Editing a minibinder against phosphoheptose isomerase

The target is phosphoheptose isomerase from Candidatus Roizmanbacteria: MQLVEKQIHELGFIVKEKNDTRPWGVYFTFQINSLPAFINEFYHHLDIDTTTTSLSPKLLIIDPGHRLSWQYHNRRVNIWKVIAGEVAIPMNWTDREMPGLHYYPGEVVTIPSGMRHRLTALDTWAIIAEIWQHTDPHNLSNEEDIIRLSDDYGRAGTS

The starting binder has 63 residues: MTPRERSLRLILAILYTQTYGAARERGFSESESDAIARAAFREKAESEGADADELLRELFPRQ

Predicted structure:
């Protein structure tokens, strides 16, 4: 992991937290002052408003064949850009999970607050540049804002 | 350095690190795991049209 952290620093990002305890893989969060560099690196082609919207940048690394829980959140929009790997992302406004569309490197997916969704890495490691776009600036989203409906790793019903 | 070049270095660093770790967990030695991870690194670099030898030297400089 030291090699990965070195490359993160070469991109201009300052790591706030590294979490390698998730059953599906690893994620990094970054200090907020890294946000301009993060947007310039991954989202320079989008008109993301950094002045009036609270944003939190993250990097997700998902192990092959592993997937996040079928979940939703109430206080954030997730913006996902596929950096590497092929992923499947089922999305539905109801709790019923249907097969998801496949997404490839370079593609961006926006997941509105309340939308049920899941991320699956297919045959290779998937890397996702994630932005949390907080919907309530006076009550920012956090890990407790996750409502898990089903989970391969026994975490369903937790936040 | 272009954004694509920086992203490729991050991707290759991740690929090496995760492949090495997976090999170690399956019981391969450090040297076997390094060889497996370098092979994966090389294959990915070449598939992107990059010089794998140059990138390996850059990310794994000699002592």
């Amino acid at each position: 992991m030291q090699l990965v952290e070195k490359q993160i620093h070469e991109l201009g990002f300052i790591v706030k937290e590294k979490n390698d305890t998730r059953p599906w893989g690893v994620y990094f969060t970054f200090q907020i002052n890294s946000l301009p560099a993060f947007i310039n690196e991954f989202y320079h082609h989008l008109d993301i408003d950094t002045t009036t919207t609270s944003l939190s940048p993250k990097l997700l690394i998902i192990d092959p064949g592993h997937r996040l829980s079928w979940q939703y959140h109430n206080r954030r929009v997730n913006i996902w850009k596929v950096i590497a790997g092929e992923v499947a992302i089922p999305m539905n406004w109801t709790d019923r999970e249907m097969p998801g569309l496949h997404y490839y490197p370079g593609e961006v997916v926006t997941i509105p607050s309340g939308m049920r969704h899941r991320l699956t890495a297919l045959d290779t490691w998937a890397i996702i540049a994630e932005i949390w776009q907080h919907t309530d600036p006076h009550n920012l989203s956090n890990e407790e804002d996750i409502i898990r409906l089903s989970d391969d790793y026994g975490r369903a019903g937790t936040s | 350095m272009t954004p694509r070049e920086r992203s490729l270095r991050l991707i290759l660093a991740i690929l090496y690190t995760q492949t090495y770790g997976a090999a170690r967990e399956r019981g391969f030695s450090e040297s076997e795991s390094d060889a497996i991870a370098r092979a994966a690194f090389r294959e990915k670099a070449e598939s992107e049209g990059a010089d794998a030898d140059e990138l390996l030297r850059e990310l794994f400089p000699r002592q």

The binder's first helix lies across a largely hydrophobic site that includes target Leu3, Val4, Leu11, Ile61, Ile83, Trp125 and Ile127, along with the acidic Glu41 and Asp63. Every structure and outcome here is a computed prediction, not a measurement. Each round edits the incumbent, the best design so far.

Problem: Binder Ser7, in the first helix, hydrogen-bonds to target Glu41. What does S7Q mean for binding?

Solution: Predicted binding is enhanced, and the edit is kept. Glutamine retains the bond, adds one to Glu41's backbone and rests against target Glu41 and Phe42, probably thanks to its longer reach.

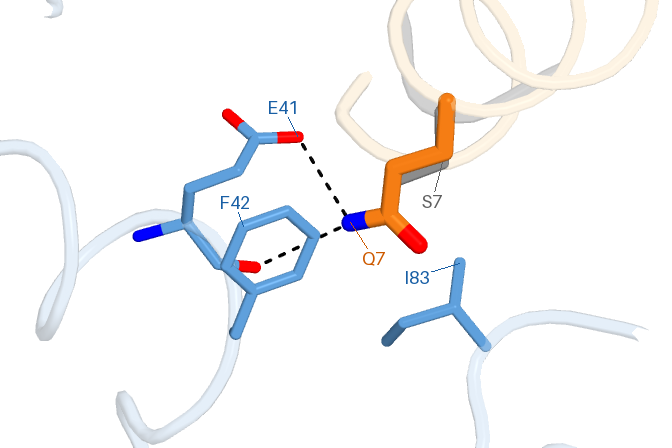
S7Q beside target Glu41, Phe42 and Ile83, with the old side chain gray, the new one orange and target residues blue. In every panel, a dashed line is a polar contact in that particular model; the discussion ignores those that don't recur across predictions.

Problem: Binder Ile11 nestles against target Ile83, Ala84 and Ile127, while Ser31, in the second helix, has no lasting contact. Does I11T+S31D weaken or strengthen the grip?

Solution: It greatly weakens the predicted grip and is dropped. Thr11 loses Ile83, the binder shifts, and Asp31 gains no contact. A smaller, more polar residue on a hydrophobic patch is the likelier cause.

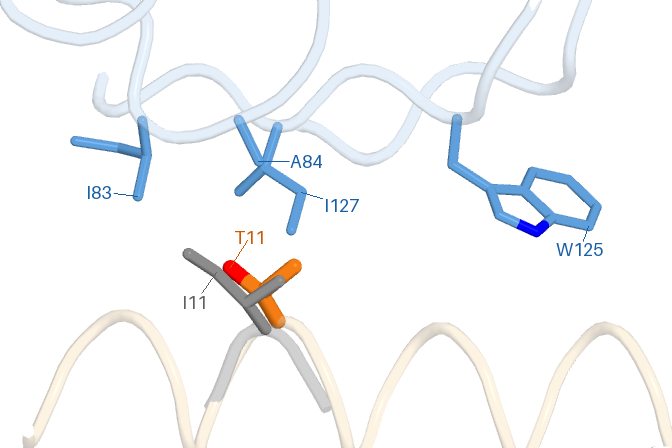
I11T beside target Ile83, Ala84 and Ile127.

Problem: Binder Arg6 touches target Leu11 and forms a salt bridge with Glu41; binder Ala13 meets target Leu3, Val4 and Gln7. Is R6Q+A13E deleterious?

Solution: Yes, severely so in the prediction, and the incumbent stays. The variant cannot be placed reliably. Losing the salt bridge or crowding a charge into alanine's space could each be responsible.

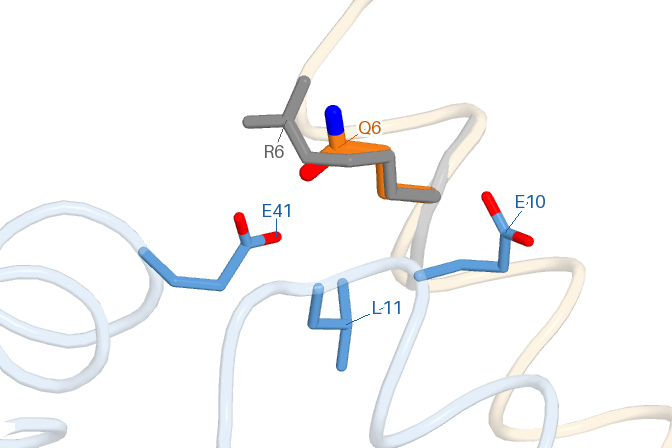
R6Q, overlaid on the incumbent's pose, beside target Leu11 and Glu41.

Problem: Binder Thr17 touches target Met1 and Val4, and the binder's loop residue Phe60 touches target Leu3. Would T17V+F60Y beat the incumbent?

Solution: Probably not; it is predicted to fall far short and is discarded. Val17 keeps only Val4, Tyr60 leaves Leu3, and the binder shifts. Either edit may loosen the packing around the target's N-terminus.

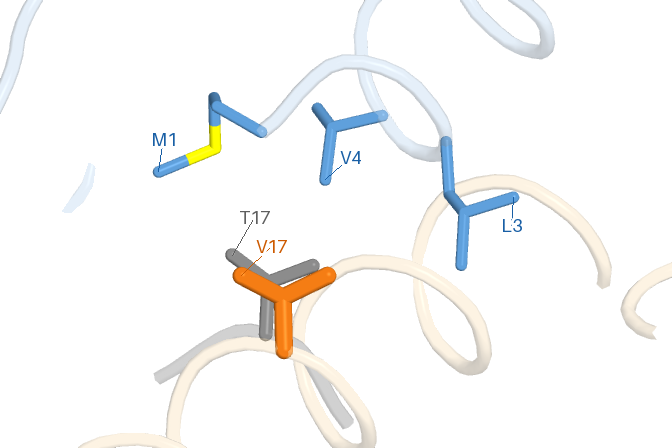
T17V beside target Met1, Leu3 and Val4.

Problem: Binder Ala13 faces target Leu3, Val4 and Gln7, while binder Gln18 touches target Ile61 and hydrogen-bonds to Asp63. How does A13I+Q18A affect the bound state?

Solution: The modelled complex is greatly destabilised, with no dependable arrangement, so the incumbent stands. Isoleucine may be too bulky here, and alanine cannot supply glutamine's hydrogen bond.

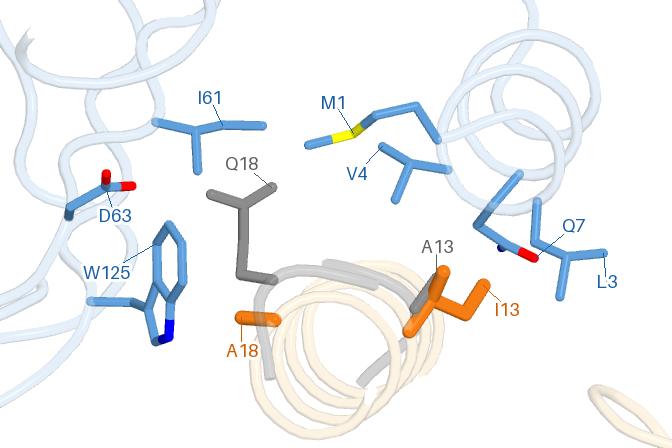
A13I+Q18A beside target Leu3, Val4, Ile61 and Asp63.

Problem: Binder Ile11 sits against target Ile83, Ala84 and Ile127. What is the binding consequence of I11M?

Solution: Predicted binding is sharply reduced, and isoleucine stays. No trustworthy pose emerges. Methionine is also hydrophobic, so with the threonine variant in mind, this patch seems to need both isoleucine's branched shape and its nonpolar bulk.

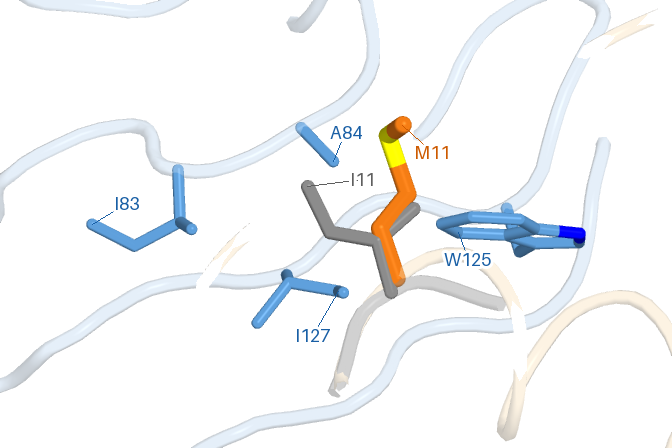
I11M beside target Ile83, Ala84 and Ile127.

Problem: Binder Arg9, in the first helix, grazes target Gln7. Does R9L tighten or loosen the grip?

Solution: It loosens the predicted grip considerably and is dropped. Binder Leu9 and Leu59 now meet target Gln7, but target Glu41 loses its salt bridge to binder Arg6 and its backbone bond and packing with binder Gln7. Those losses apparently outweigh the gains.

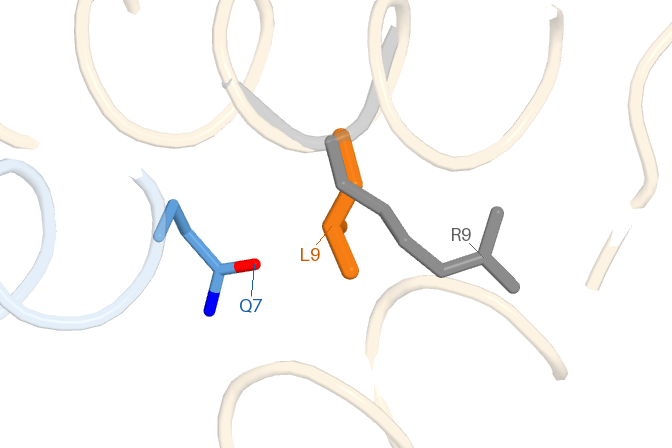
R9L beside target Gln7.

Problem: Binder Pro3, early in the first helix, brushes target Glu41; binder Gln18 contacts target Ile61 and Asp63. Is P3R+Q18M deleterious?

Solution: No; it is predicted to be advantageous and becomes the incumbent. Arg3 hydrogen-bonds to target Asn40 and His44 and leans on Glu41 and His44. Met18 gives up the Asp63 bond but lies against target Ile61 and Trp125. Added polar contacts, a better hydrophobic match or both may explain the gain.

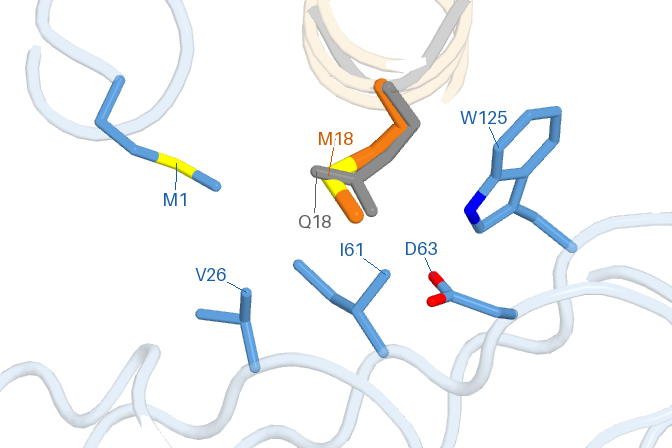
Q18M beside target Ile61, Asp63 and Trp125.

Problem: Binder Gly21 has no regular partner, and binder Leu59, in the third helix, touches target Leu3. Would G21R+L59F outdo the incumbent?

Solution: Most likely, by the prediction, and both edits carry forward. Arg21 skims target Met1, Asp20 and Val26, while Phe59 settles against target Gln7. The larger side chains may cover more surface, though their contributions cannot be separated.

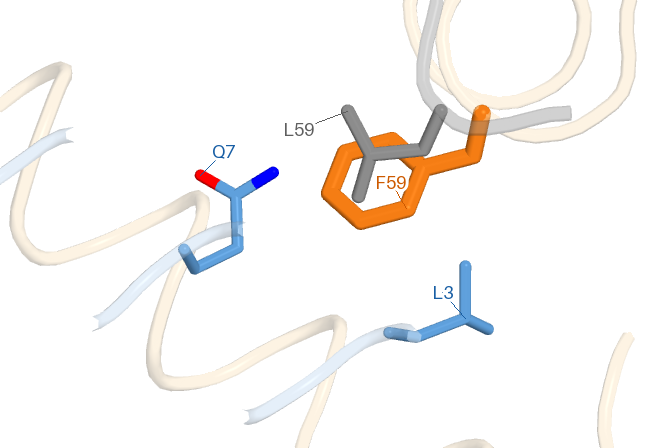
L59F beside target Leu3 and Gln7.

Problem: Binder Ile14, midway along the first helix, contacts target Val4, Ile61 and Ile127. What does I14K do to the bound state?

Solution: The computed complex is severely destabilised, so isoleucine remains. The binder's placement becomes uncertain, probably because burying a charge among hydrophobic side chains is costly.

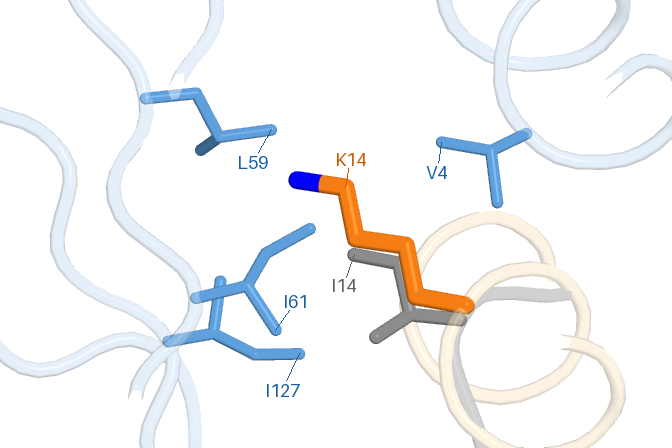
I14K, overlaid on the incumbent's pose, beside target Val4, Ile61 and Ile127.

Problem: In the incumbent, Arg3 bonds to the backbone of target Asn40 and Glu41 and touches His44; Phe59 meets target Gln7. What does R3Y+F59W mean for binding?

Solution: Predicted binding is reduced, and neither edit is kept. Tyr3 still hydrogen-bonds to Asn40 but lacks the backbone bonds. Trp59 adds target Leu3, while binder Ala22 loses target Trp125. The extra aromatic bulk may not repay these losses.

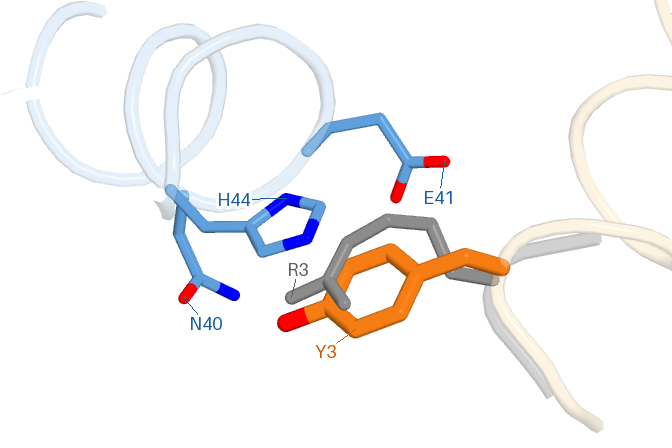
R3Y beside target Asn40, Glu41 and His44.

Problem: Binder Leu10 rests on target Gln7 and Leu11, and binder Arg21 skims target Met1, Asp20 and Val26. Does L10R+R21Q weaken or strengthen the grip?

Solution: It greatly weakens the expected grip and is set aside. No reliable pose is found. Placing a charge against target Leu11 is a plausible cause, though R21Q may contribute.

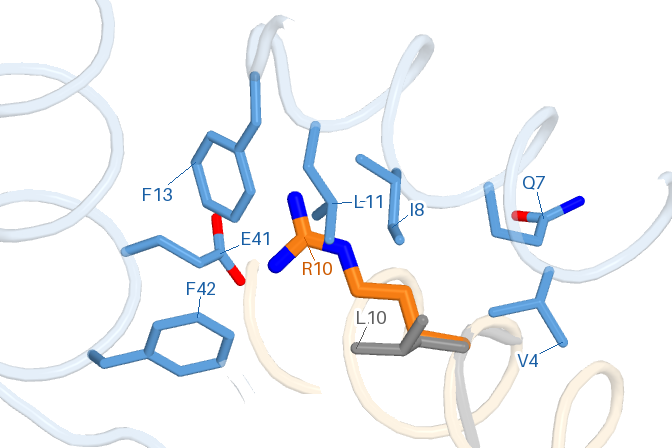
L10R, overlaid on the incumbent's pose, beside target Gln7, Leu11 and Phe42.

Problem: Binder Gln7 bonds to target Glu41 and touches Phe42, while binder Arg21 makes only glancing contacts. Is Q7S+R21S deleterious?

Solution: Yes, it is predicted to be, and the incumbent holds. Ser7 merely brushes target Ile83, Ser21 has no lasting partner, and binder Met18 loses target Val26. Losing glutamine's reach probably matters, consistent with the first round.

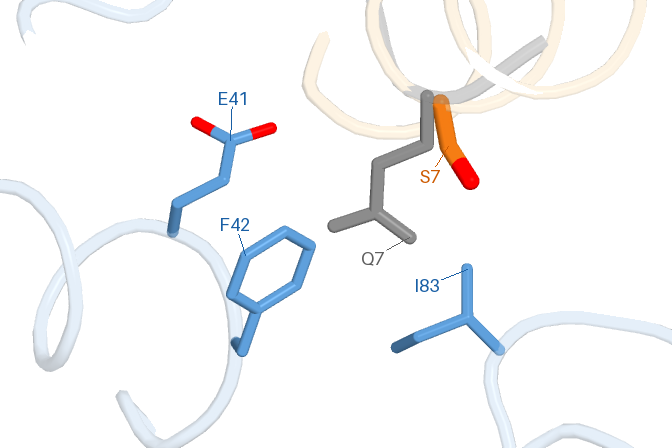
Q7S beside target Glu41, Phe42 and Ile83.

Problem: Binder Gln7 engages target Glu41 and Phe42, and binder Leu10 engages target Gln7 and Leu11. Would Q7K+L10F beat the incumbent?

Solution: Probably not; its predicted binding falls far short, and it is dropped. Phe10 reaches target Leu11, Phe42 and Leu59, and binder Arg3 gains a salt bridge to Glu41, but Lys7 holds nothing steadily. The lost glutamine bonds may outweigh these additions.

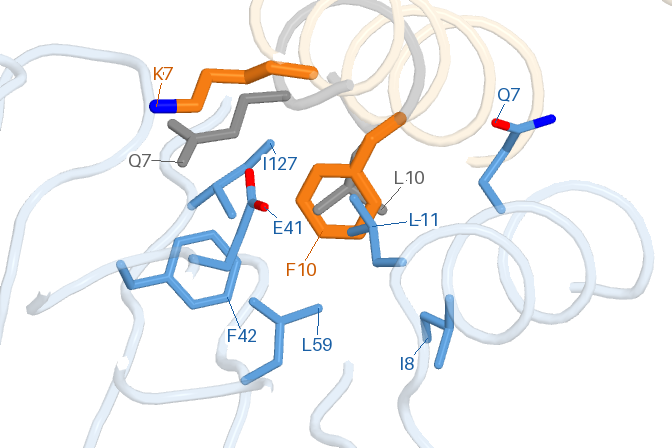
Q7K+L10F beside target Leu11, Glu41, Phe42 and Leu59.

Problem: Binder Ile14 contacts target Val4, Ile61 and Ile127, and binder Tyr16 lies against target Leu3. How does I14M+Y16T affect the bound state?

Solution: The modelled complex is strongly destabilised, leaving the incumbent in place. Met14 keeps the same partners, Thr16 hardly reaches Leu3, and binder Leu10 and Ala22 lose contacts. Poorer cover of Leu3 or methionine's flexibility could be responsible.

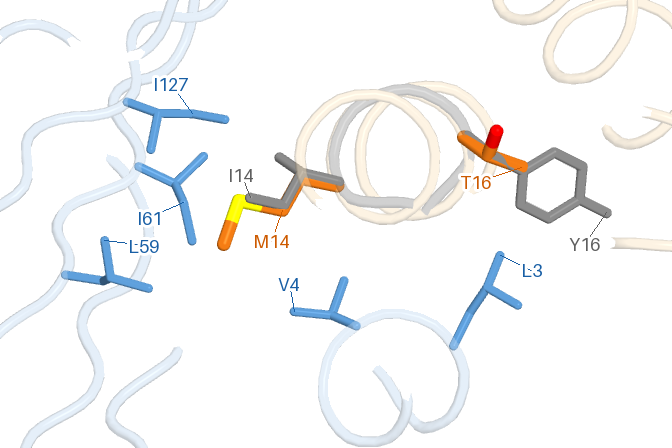
I14M+Y16T beside target Leu3, Val4, Ile61 and Ile127.

Problem: Binder Arg3 engages target Asn40, Glu41 and His44, while binder Arg9 grazes target Gln7. What is the binding consequence of R3H+R9T?

Solution: Predicted binding is much reduced, and both arginines stay. His3 bonds to Glu41 but loses Asn40 and His44, and Thr9 meets target Gln7. Histidine may be too short, though replacing Arg9 was also costly on its own in R9L.

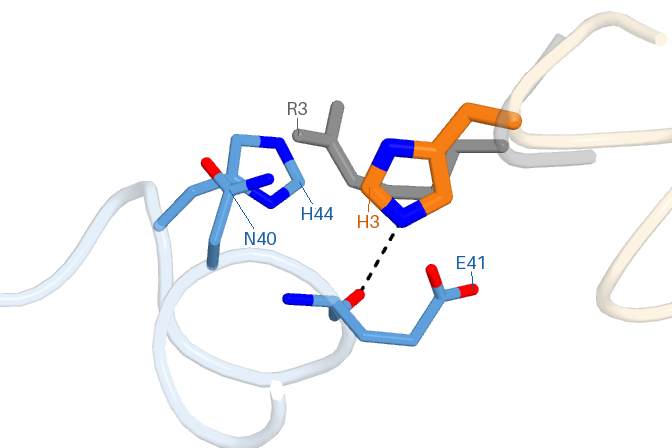
R3H beside target Asn40, Glu41 and His44.

The best design carries P3R+S7Q+Q18M+G21R+L59F and is predicted to bind far better than the start, with a confidently modelled interface: MTRRERQLRLILAILYTMTYRAARERGFSESESDAIARAAFREKAESEGADADELLREFFPRQ

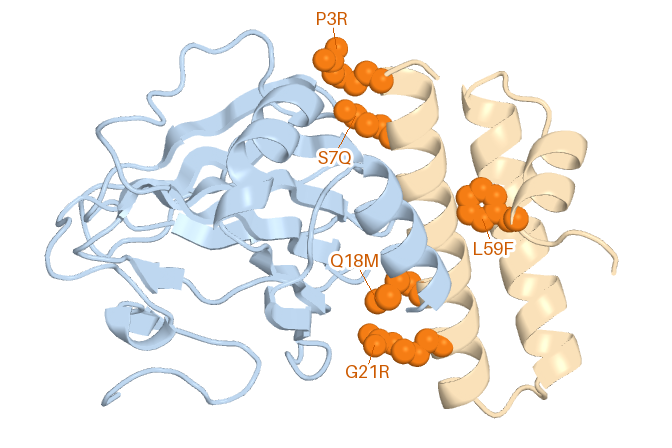
The final complex, with the target pale blue, the binder pale orange and side chains that differ from the start as orange spheres.

The predictions favor a hydrophobic face on the binder's first helix: Leu10 against target Leu11, branched Ile11 and Ile14 against the target's strands, and small Ala13 against its first helix. Binder Tyr16, Thr17 and Phe60 cover the target's N-terminus. Around target Glu41, they favor long polar side chains, namely binder Arg3, Arg6 and Gln7. Binder Met18, Arg21 and Phe59 also belong to the favored design, though like Arg3 they arrived in pairs; only Gln7's gain is isolated.

The predictions disfavor lysine at binder position 14, methionine at 11 and leucine at 9. Paired edits further suggest avoiding charge at 10, bulk at 13 and shorter side chains at 3, 7 or 16. Extra packing appears to be a poor trade when it costs the bonds around target Glu41.